Target, the RNA-binding protein KhpA (possibly one domain of it): MGELVEIIAKALVDNPDEVEVNEIEGTQSVIIELKVAEEDMGKIIGKQGRIAKAIRTVVKAAAIKENKRVVVEIIQ

Starting design, a 78-residue minibinder: SSDKELAKALLEVVKDAEKDGDEGDRKQFLKLLKALAKFLAKNHPKLKEHVSKALEKYDEGDDEEVFKEFKKIAKDLL

The predicted pose of the binder on its target:
């Protein structure tokens, strides 16, 4: 899960070296914390959150393959 | 199956991208789709030819053909 989030985030931002992904795994769920450079937040979120929605849609679908619920949190 | 869920997600993202007439978000959608295509080819070798075509259209800058190719990839997974 974290690998997919990292690949996508690095493709979207101007500062890929500042992309950090932290995977917090529980028994039935995974929280993926995505940190990007301040100036790249808009590139990850998009207008009206449309890019962030797309990221979550793809990750949620991929998580079914791993039989876990996934939550993506975009943080500074 | 997980392939069907990925196909549904791919179609949803492509349709959202097509609705967005804003050049800024369209560029970001295309970057996301390109990254996803490379990921899918790595994990679904049967998709390599379809993904290669999508990446070719991406490199040519033909946004509408990129969307068409991703729809084809989704239909193949369904």
């Amino acid at each position: 899960m974290g690998e997919l989030v990292e690949i996508i985030a690095k493709a979207l931002v101007d500062n890929p070296d500042e992309v950090e992904v932290n995977e917090i795994e529980g028994t039935q769920s995974v929280i993926i914390e995505l940190k990007v450079a301040e100036e790249d937040m808009g590139k990850i979120i998009g207008k009206q959150g449309r890019i962030a929605k797309a990221i979550r849609t793809v990750v949620k679908a991929a998580a079914i393959k791993e039989n876990k619920r996934v939550v993506v949190e975009i943080i500074q | 199956s997980s392939d069907k869920e990925l196909a549904k997600a791919l179609l949803e993202v492509v349709k959202d991208a097509e609705k967005d007439g804003d050049e800024g978000d369209r560029k970001q959608f295309l970057k996301l789709l390109k990254a996803l295509a490379k990921f899918l080819a790595k994990n679904h070798p049967k998709l390599k030819e379809h993904v290669s075509k999508a990446l070719e259209k991406y490199d040519e800058g033909d946004d509408e053909e990129v969307f068409k190719e991703f729809k084809k990839i989704a239909k193949d997974l369904l």

The site was a mostly helical, hydrophobic surface of the target, including Leu4, Ile8, Leu12, Ile51 and Val58, bordered by basic Lys43, Lys47, Arg50 and Lys65. The binder covered it with helices 1 and 2.

All structures and outcomes here were computed by a predictive model, and none was measured. Each variant was compared with the parent, the best design up to that point. Mutated residues are the binder's, and the partners they touch are the target's.

## Variant 1

A54L replaced a helix 3 alanine that had no steady contact with the target. The mutation was predicted to be beneficial and was carried forward. Leu54 made no steady contact either, but helix 1 contacts shifted: binder Leu10 met Val58, and binder Asp16 traded a salt bridge with Lys53 for a backbone hydrogen bond with Arg50. The larger side chain may have acted through the binder's own packing.

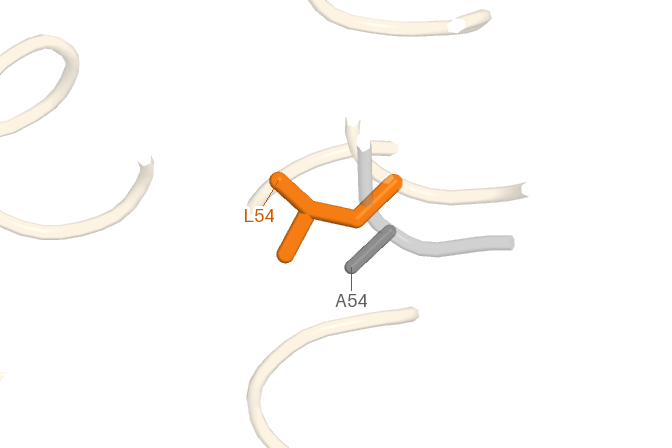
Binder mutation A54L, with the old side chain gray and the new one orange; target residues, blue in close-ups, are too distant to be drawn here. Each close-up shows one of several predicted models, with close polar atoms joined by dashes; a bond that most other predictions lack is treated as absent in the text.

## Variant 2

L10Y changed the helix 1 leucine resting on Val58, and L32V the helix 2 leucine against Ile8. This was a far poorer predicted binder than the parent. Tyr10 had no steady contact, while Val32 kept Ile8 and added Leu12. Disturbed packing on the hydrophobic center was a likely cause, though neither mutation was tried alone.

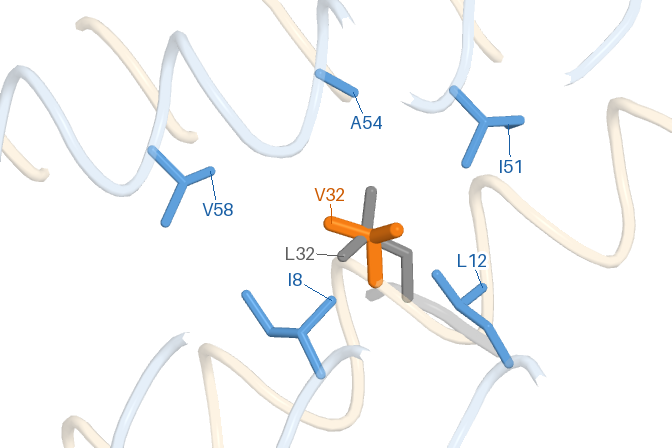
L32V near target Ile8, Leu12, Ile51, Ala54 and Val58.

## Variant 3

L6W, D20W and D22E came together. Leu6 had grazed Val58, Ala61 and Ala62, while loop residues Asp20 and Asp22 formed salt bridges with Arg50 and Lys47, respectively. The set was predicted to be neutral, and the parent stayed. Trp6 packed against Leu4 and Ala62, Trp20 lay on Arg50, and Glu22 lost contact. New packing, with helix 1 salt bridges to Lys53, may have offset the lost loop salt bridges.

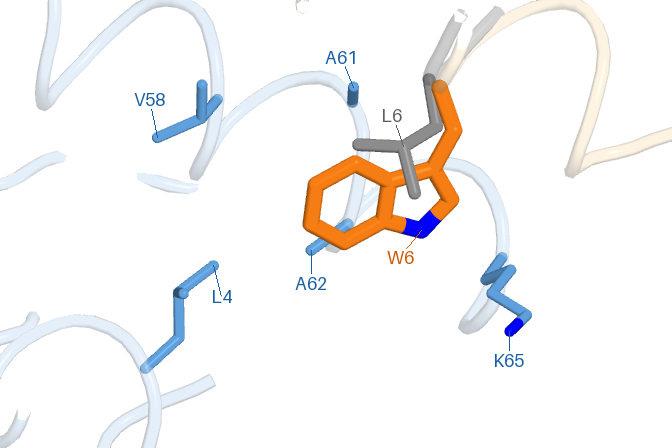
L6W with target Leu4, Val58, Ala61, Ala62 and Lys65.

## Variant 4

D3N removed a charge lying just within reach of Lys65, and F29Y added a hydroxyl to the helix 2 ring that rested on Arg50 and Ile51. Predicted binding was about unchanged, so neither was kept. Asn3 remained marginal, and Tyr29 held Ile51 but not Arg50, a loss with no evident cost in this combination.

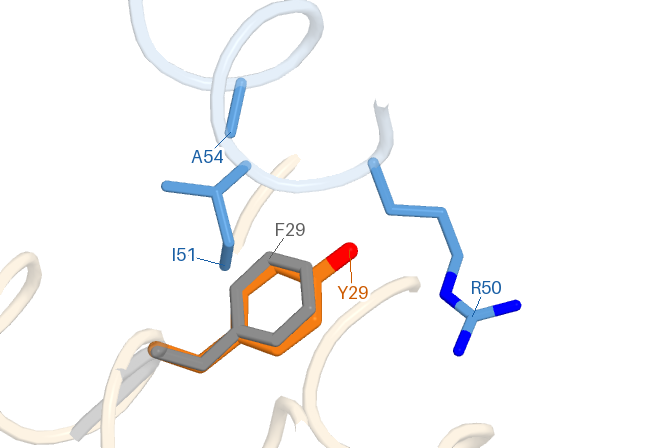
F29Y beside target Arg50, Ile51 and Ala54.

## Variant 5

The mutations were D22N, Q28R and K31L. Asp22 had paired with Lys47, Gln28 had hydrogen-bonded to the backbones of Leu12 and Lys43, and Lys31 had skimmed Ala11 and Leu12. The combination was predicted to be deleterious. Asn22 lost the salt bridge, Arg28 packed on Lys43 and Ile51 without the hydrogen bonds, and Leu31 gained nothing. Lost polar contacts, or a more positive loop and helix facing a basic border, could explain it.

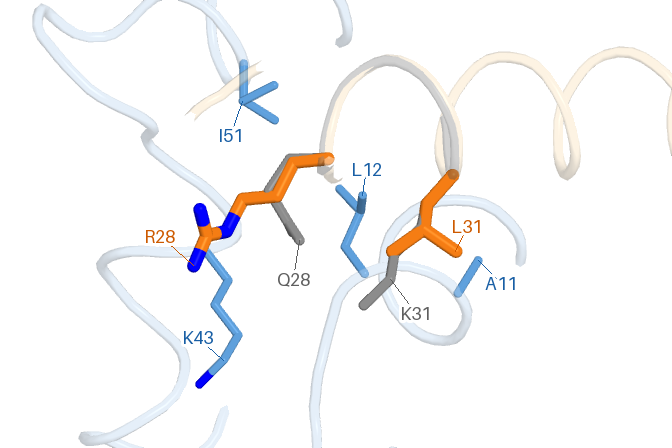
Q28R and K31L with target Ala11, Leu12, Lys43 and Ile51.

## Variant 6

D16E lengthened the helix 1 acid that shared a backbone hydrogen bond with Arg50. F39Y altered the helix 2 ring lying on Leu4 and Ile7. The pair gave a better predicted binder, which became the parent. Glu16 kept the hydrogen bond and added packing and a salt bridge with Arg50, while Tyr39 retained the old contacts. The longer reach of glutamate was a plausible reason, although its effect was not isolated.

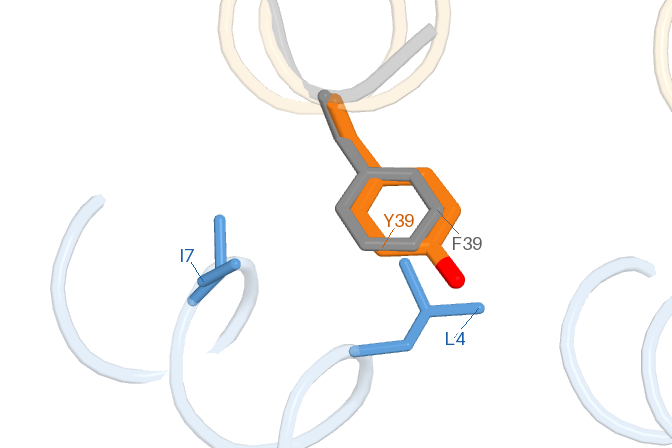
F39Y against target Leu4 and Ile7.

## Variant 7

F29Y was tried alone, on a parent whose Phe29 still touched Arg50 and Ile51. It was predicted to be deleterious. Tyr29 lay on Ile51 and target Ala54 instead, and binder Glu16 lost its packing and hydrogen bond with Arg50. The hydroxyl may have disturbed the arrangement around Glu16, which was absent in variant 4, where the same mutation was tolerated alongside D3N.

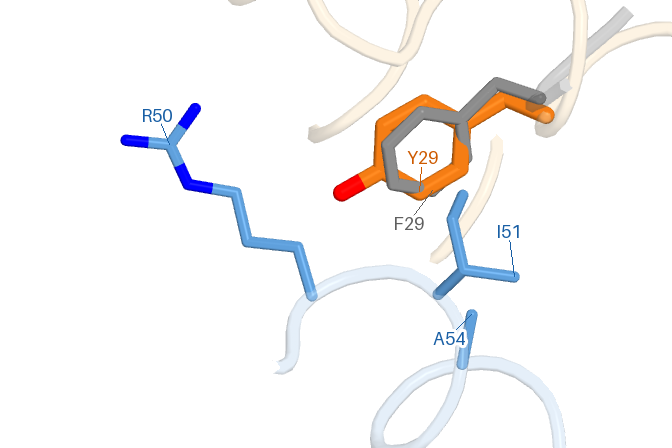
F29Y with target Arg50, Ile51 and Ala54.

## Variant 8

D3N, now at a position without steady contact, was paired with D25Q. Asp25, in helix 2, had packed on Lys47, hydrogen-bonded to its backbone and formed a salt bridge with Arg50. The prediction was neutral, leaving the parent in place. Asn3 only brushed Lys65. Gln25 kept the Lys47 contacts and added Gly46, perhaps compensating for the lost salt bridge.

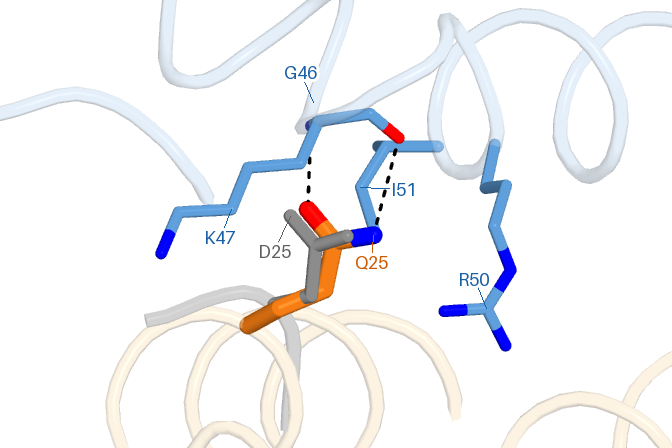
D25Q near target Gly46, Lys47, Arg50 and Ile51.

## Variant 9

F29A, A35G and L36I all fell in helix 2. Phe29 had covered Arg50 and Ile51, Ala35 had lightly touched Ile7, Ile8 and Ala11, and Leu36 had spanned Ile8 and Val58. A poorer predicted binder resulted. Ala29 scarcely reached Ile51, Ile36 lost Val58, and binder Glu16 let go of Arg50. Thinner hydrophobic coverage probably contributed, and glycine may also have loosened the helix.

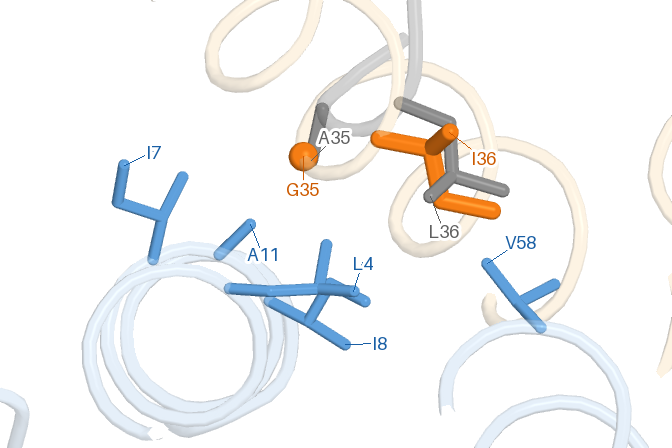
L36I and A35G with target Leu4, Ile7, Ile8, Ala11 and Val58.

## Variant 10

D25H alone replaced the aspartate that engaged Lys47 and Arg50. It was predicted to be strongly deleterious. His25 packed on Gly46, Lys47, Arg50 and Ile51 and made hydrogen bonds, but binder Leu6, Leu10 and Glu16 lost packing contacts. Since uncharged glutamine had been tolerated here, the bulky ring, possibly displacing helix 1 from the target, was a likelier cause than the missing charge.

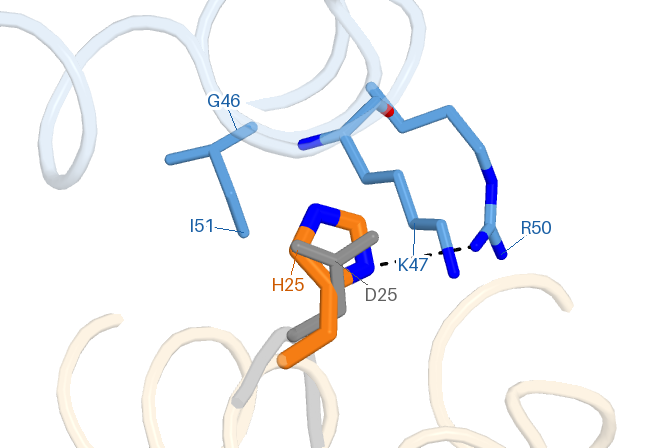
D25H among target Gly46, Lys47, Arg50 and Ile51.

## Variant 11

E5R changed a helix 1 residue lying on Ile64, F29M the ring on Arg50 and Ile51, and K31R a lysine at the edge of Ala11 and Leu12. Together they were predicted to be deleterious. All kept their partners, and Met29 added target Ala54, so their own contacts did not explain the result. Elsewhere, binder Leu10 slipped off Val58 and Leu36 off Ile8.

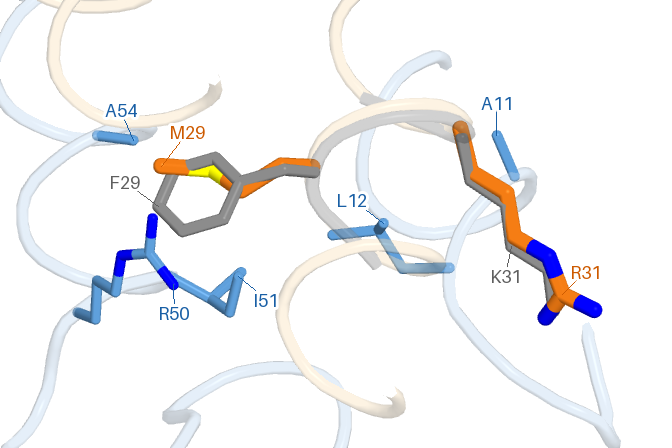
F29M and K31R with target Ala11, Leu12, Arg50, Ile51 and Ala54.

## Variant 12

S2K, E16T and F29L replaced a serine against Lys65 and two partners of Arg50, with Phe29 also touching Ile51. The variant was a poorer predicted binder. Lys2 brought positive charge close to Lys65, Thr16 had no steady contact, and Leu29 held only Ile51. Both repulsion and the weaker grip on Arg50 may have contributed.

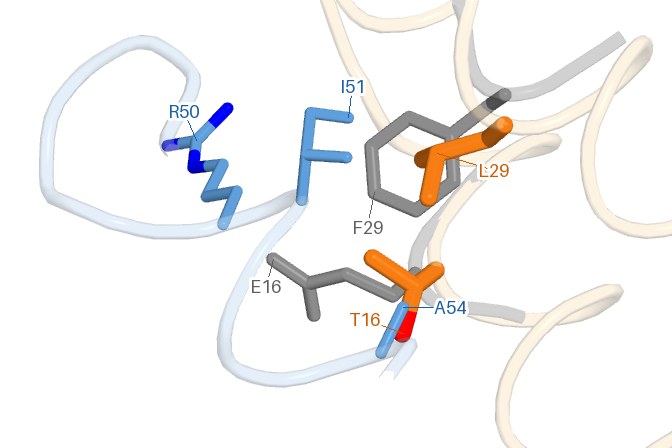
F29L and E16T near target Arg50, Ile51 and Ala54.

## Variant 13

D20E in the loop and K71R in helix 4 changed residues with no steady target contact in this parent. These conservative mutations were predicted to be deleterious. Arg71 stayed out of contact. Glu20 gained a salt bridge with Arg50, but binder Glu16 stopped packing on that arginine and Asp22 lost Lys47. The new pairing may have come at the expense of existing ones.

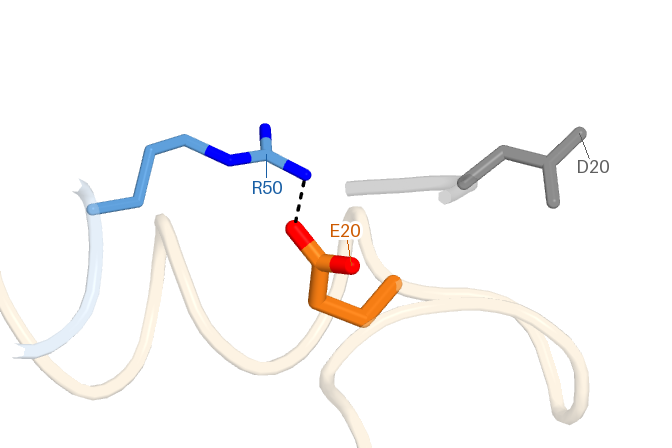
D20E beside target Arg50.

## Variant 14

K4A and E5P, near the start of helix 1, were combined with D25Q. Lys4 had no steady contact, Glu5 lay on Ile64, and Asp25 engaged Lys47 and Arg50. The set was predicted to be beneficial and became the parent. Ala4 stayed clear of the target, Pro5 kept Ile64, and Gln25 behaved as in variant 8. That earlier neutral result hinted at a role for the helix 1 mutations, and proline can suit a helix's first turn, but the contacts did not explain the gain.

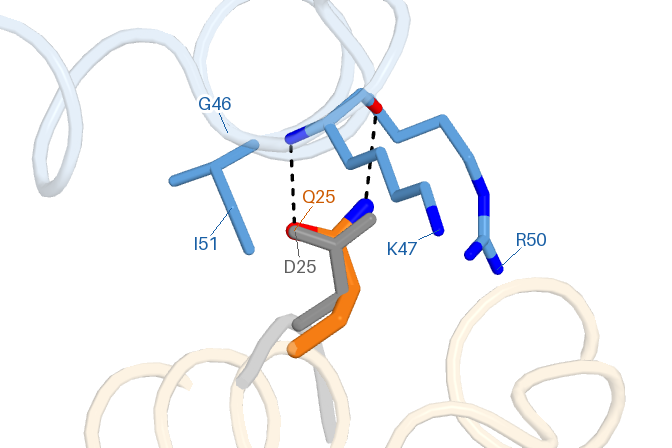
D25Q with target Gly46, Lys47, Arg50 and Ile51.

## Variant 15

Q28Y, A35P and L36F altered helix 2. Gln28 had hydrogen-bonded to the Leu12 and Lys43 backbones, Ala35 had grazed Ile7, Ile8 and Ala11, and Leu36 had touched Ile8 and Val58. This made a poorer predicted binder. Tyr28 packed without the hydrogen bonds, Pro35 sat closer to its neighbors, and Phe36 lost Ile8. Besides these losses, a proline in mid-helix may have strained the backbone.

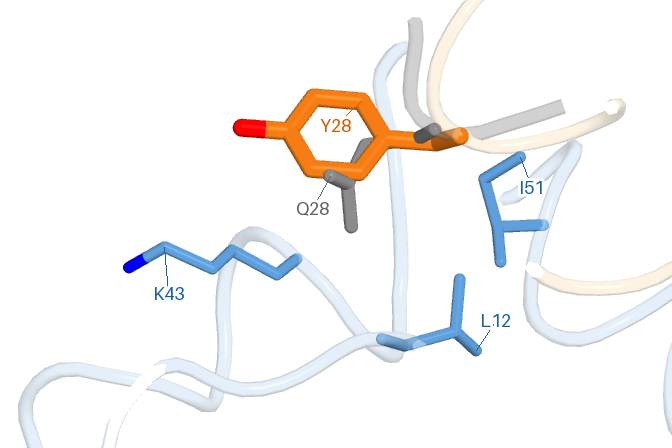
Q28Y with target Leu12, Lys43 and Ile51.

## Variant 16

E12H, E16Y and Y39L replaced a glutamate brushing Thr57, the glutamate paired with Arg50, and the tyrosine on Leu4. The outcome was predicted to be neutral, and the parent was retained. His12 remained marginal, Tyr16 packed on Arg50 and Lys53, and Leu39 touched Ile7 instead. Aromatic packing along the basic side chains may have substituted for the salt bridge.

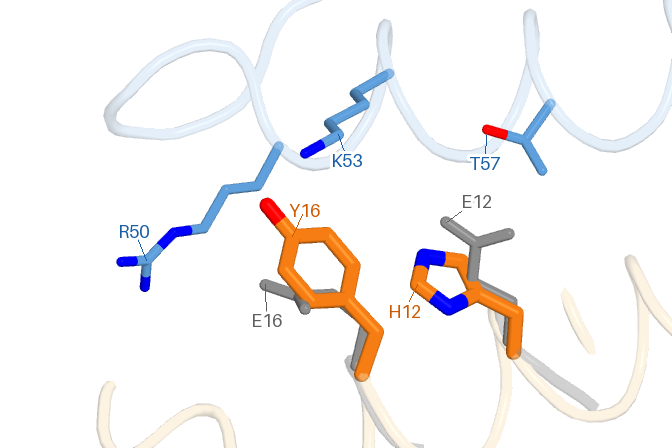
E16Y and E12H near target Arg50, Lys53 and Thr57.

## The final design

Variant 14 was the best overall, carrying K4A, E5P, D16E, D25Q, F39Y and A54L. It was a far better predicted binder than the start, with a confidently modelled interface.

Final sequence: SSDAPLAKALLEVVKEAEKDGDEGQRKQFLKLLKALAKYLAKNHPKLKEHVSKLLEKYDEGDDEEVFKEFKKIAKDLL

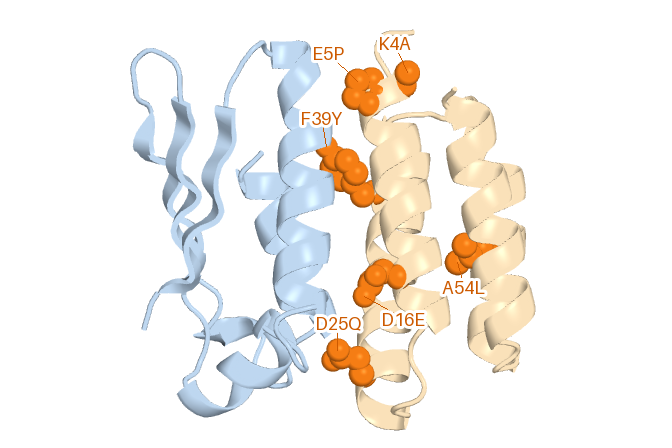
The final complex, with the target pale blue, the binder pale orange and side chains that differ from the start as orange spheres.

## What the predictions favor

The predictions favored leucines at binder positions 10, 32 and 36 over target Ile8 and Val58, and phenylalanine at 29 on Arg50 and Ile51. Every variant that changed one of those leucines fared worse, though always with other mutations present, and no replacement of Phe29 helped. Tyr39 covered target Leu4, but that position appeared more tolerant.

Along the basic border, they favored glutamine at binder position 28 for backbone hydrogen bonds to Leu12 and Lys43, glutamine or aspartate at 25 for the Lys47 backbone, and a side chain at 16 long enough to lie on Arg50, such as glutamate. Away from the target, leucine was preferred to alanine at binder position 54.

The clearest thing to avoid was histidine at 25. Evidence from combined mutations also argued against positive charge near target Lys43 or Lys65, glycine or proline within helix 2, and another long acid competing for Arg50. New contacts did not reliably help when established ones were lost.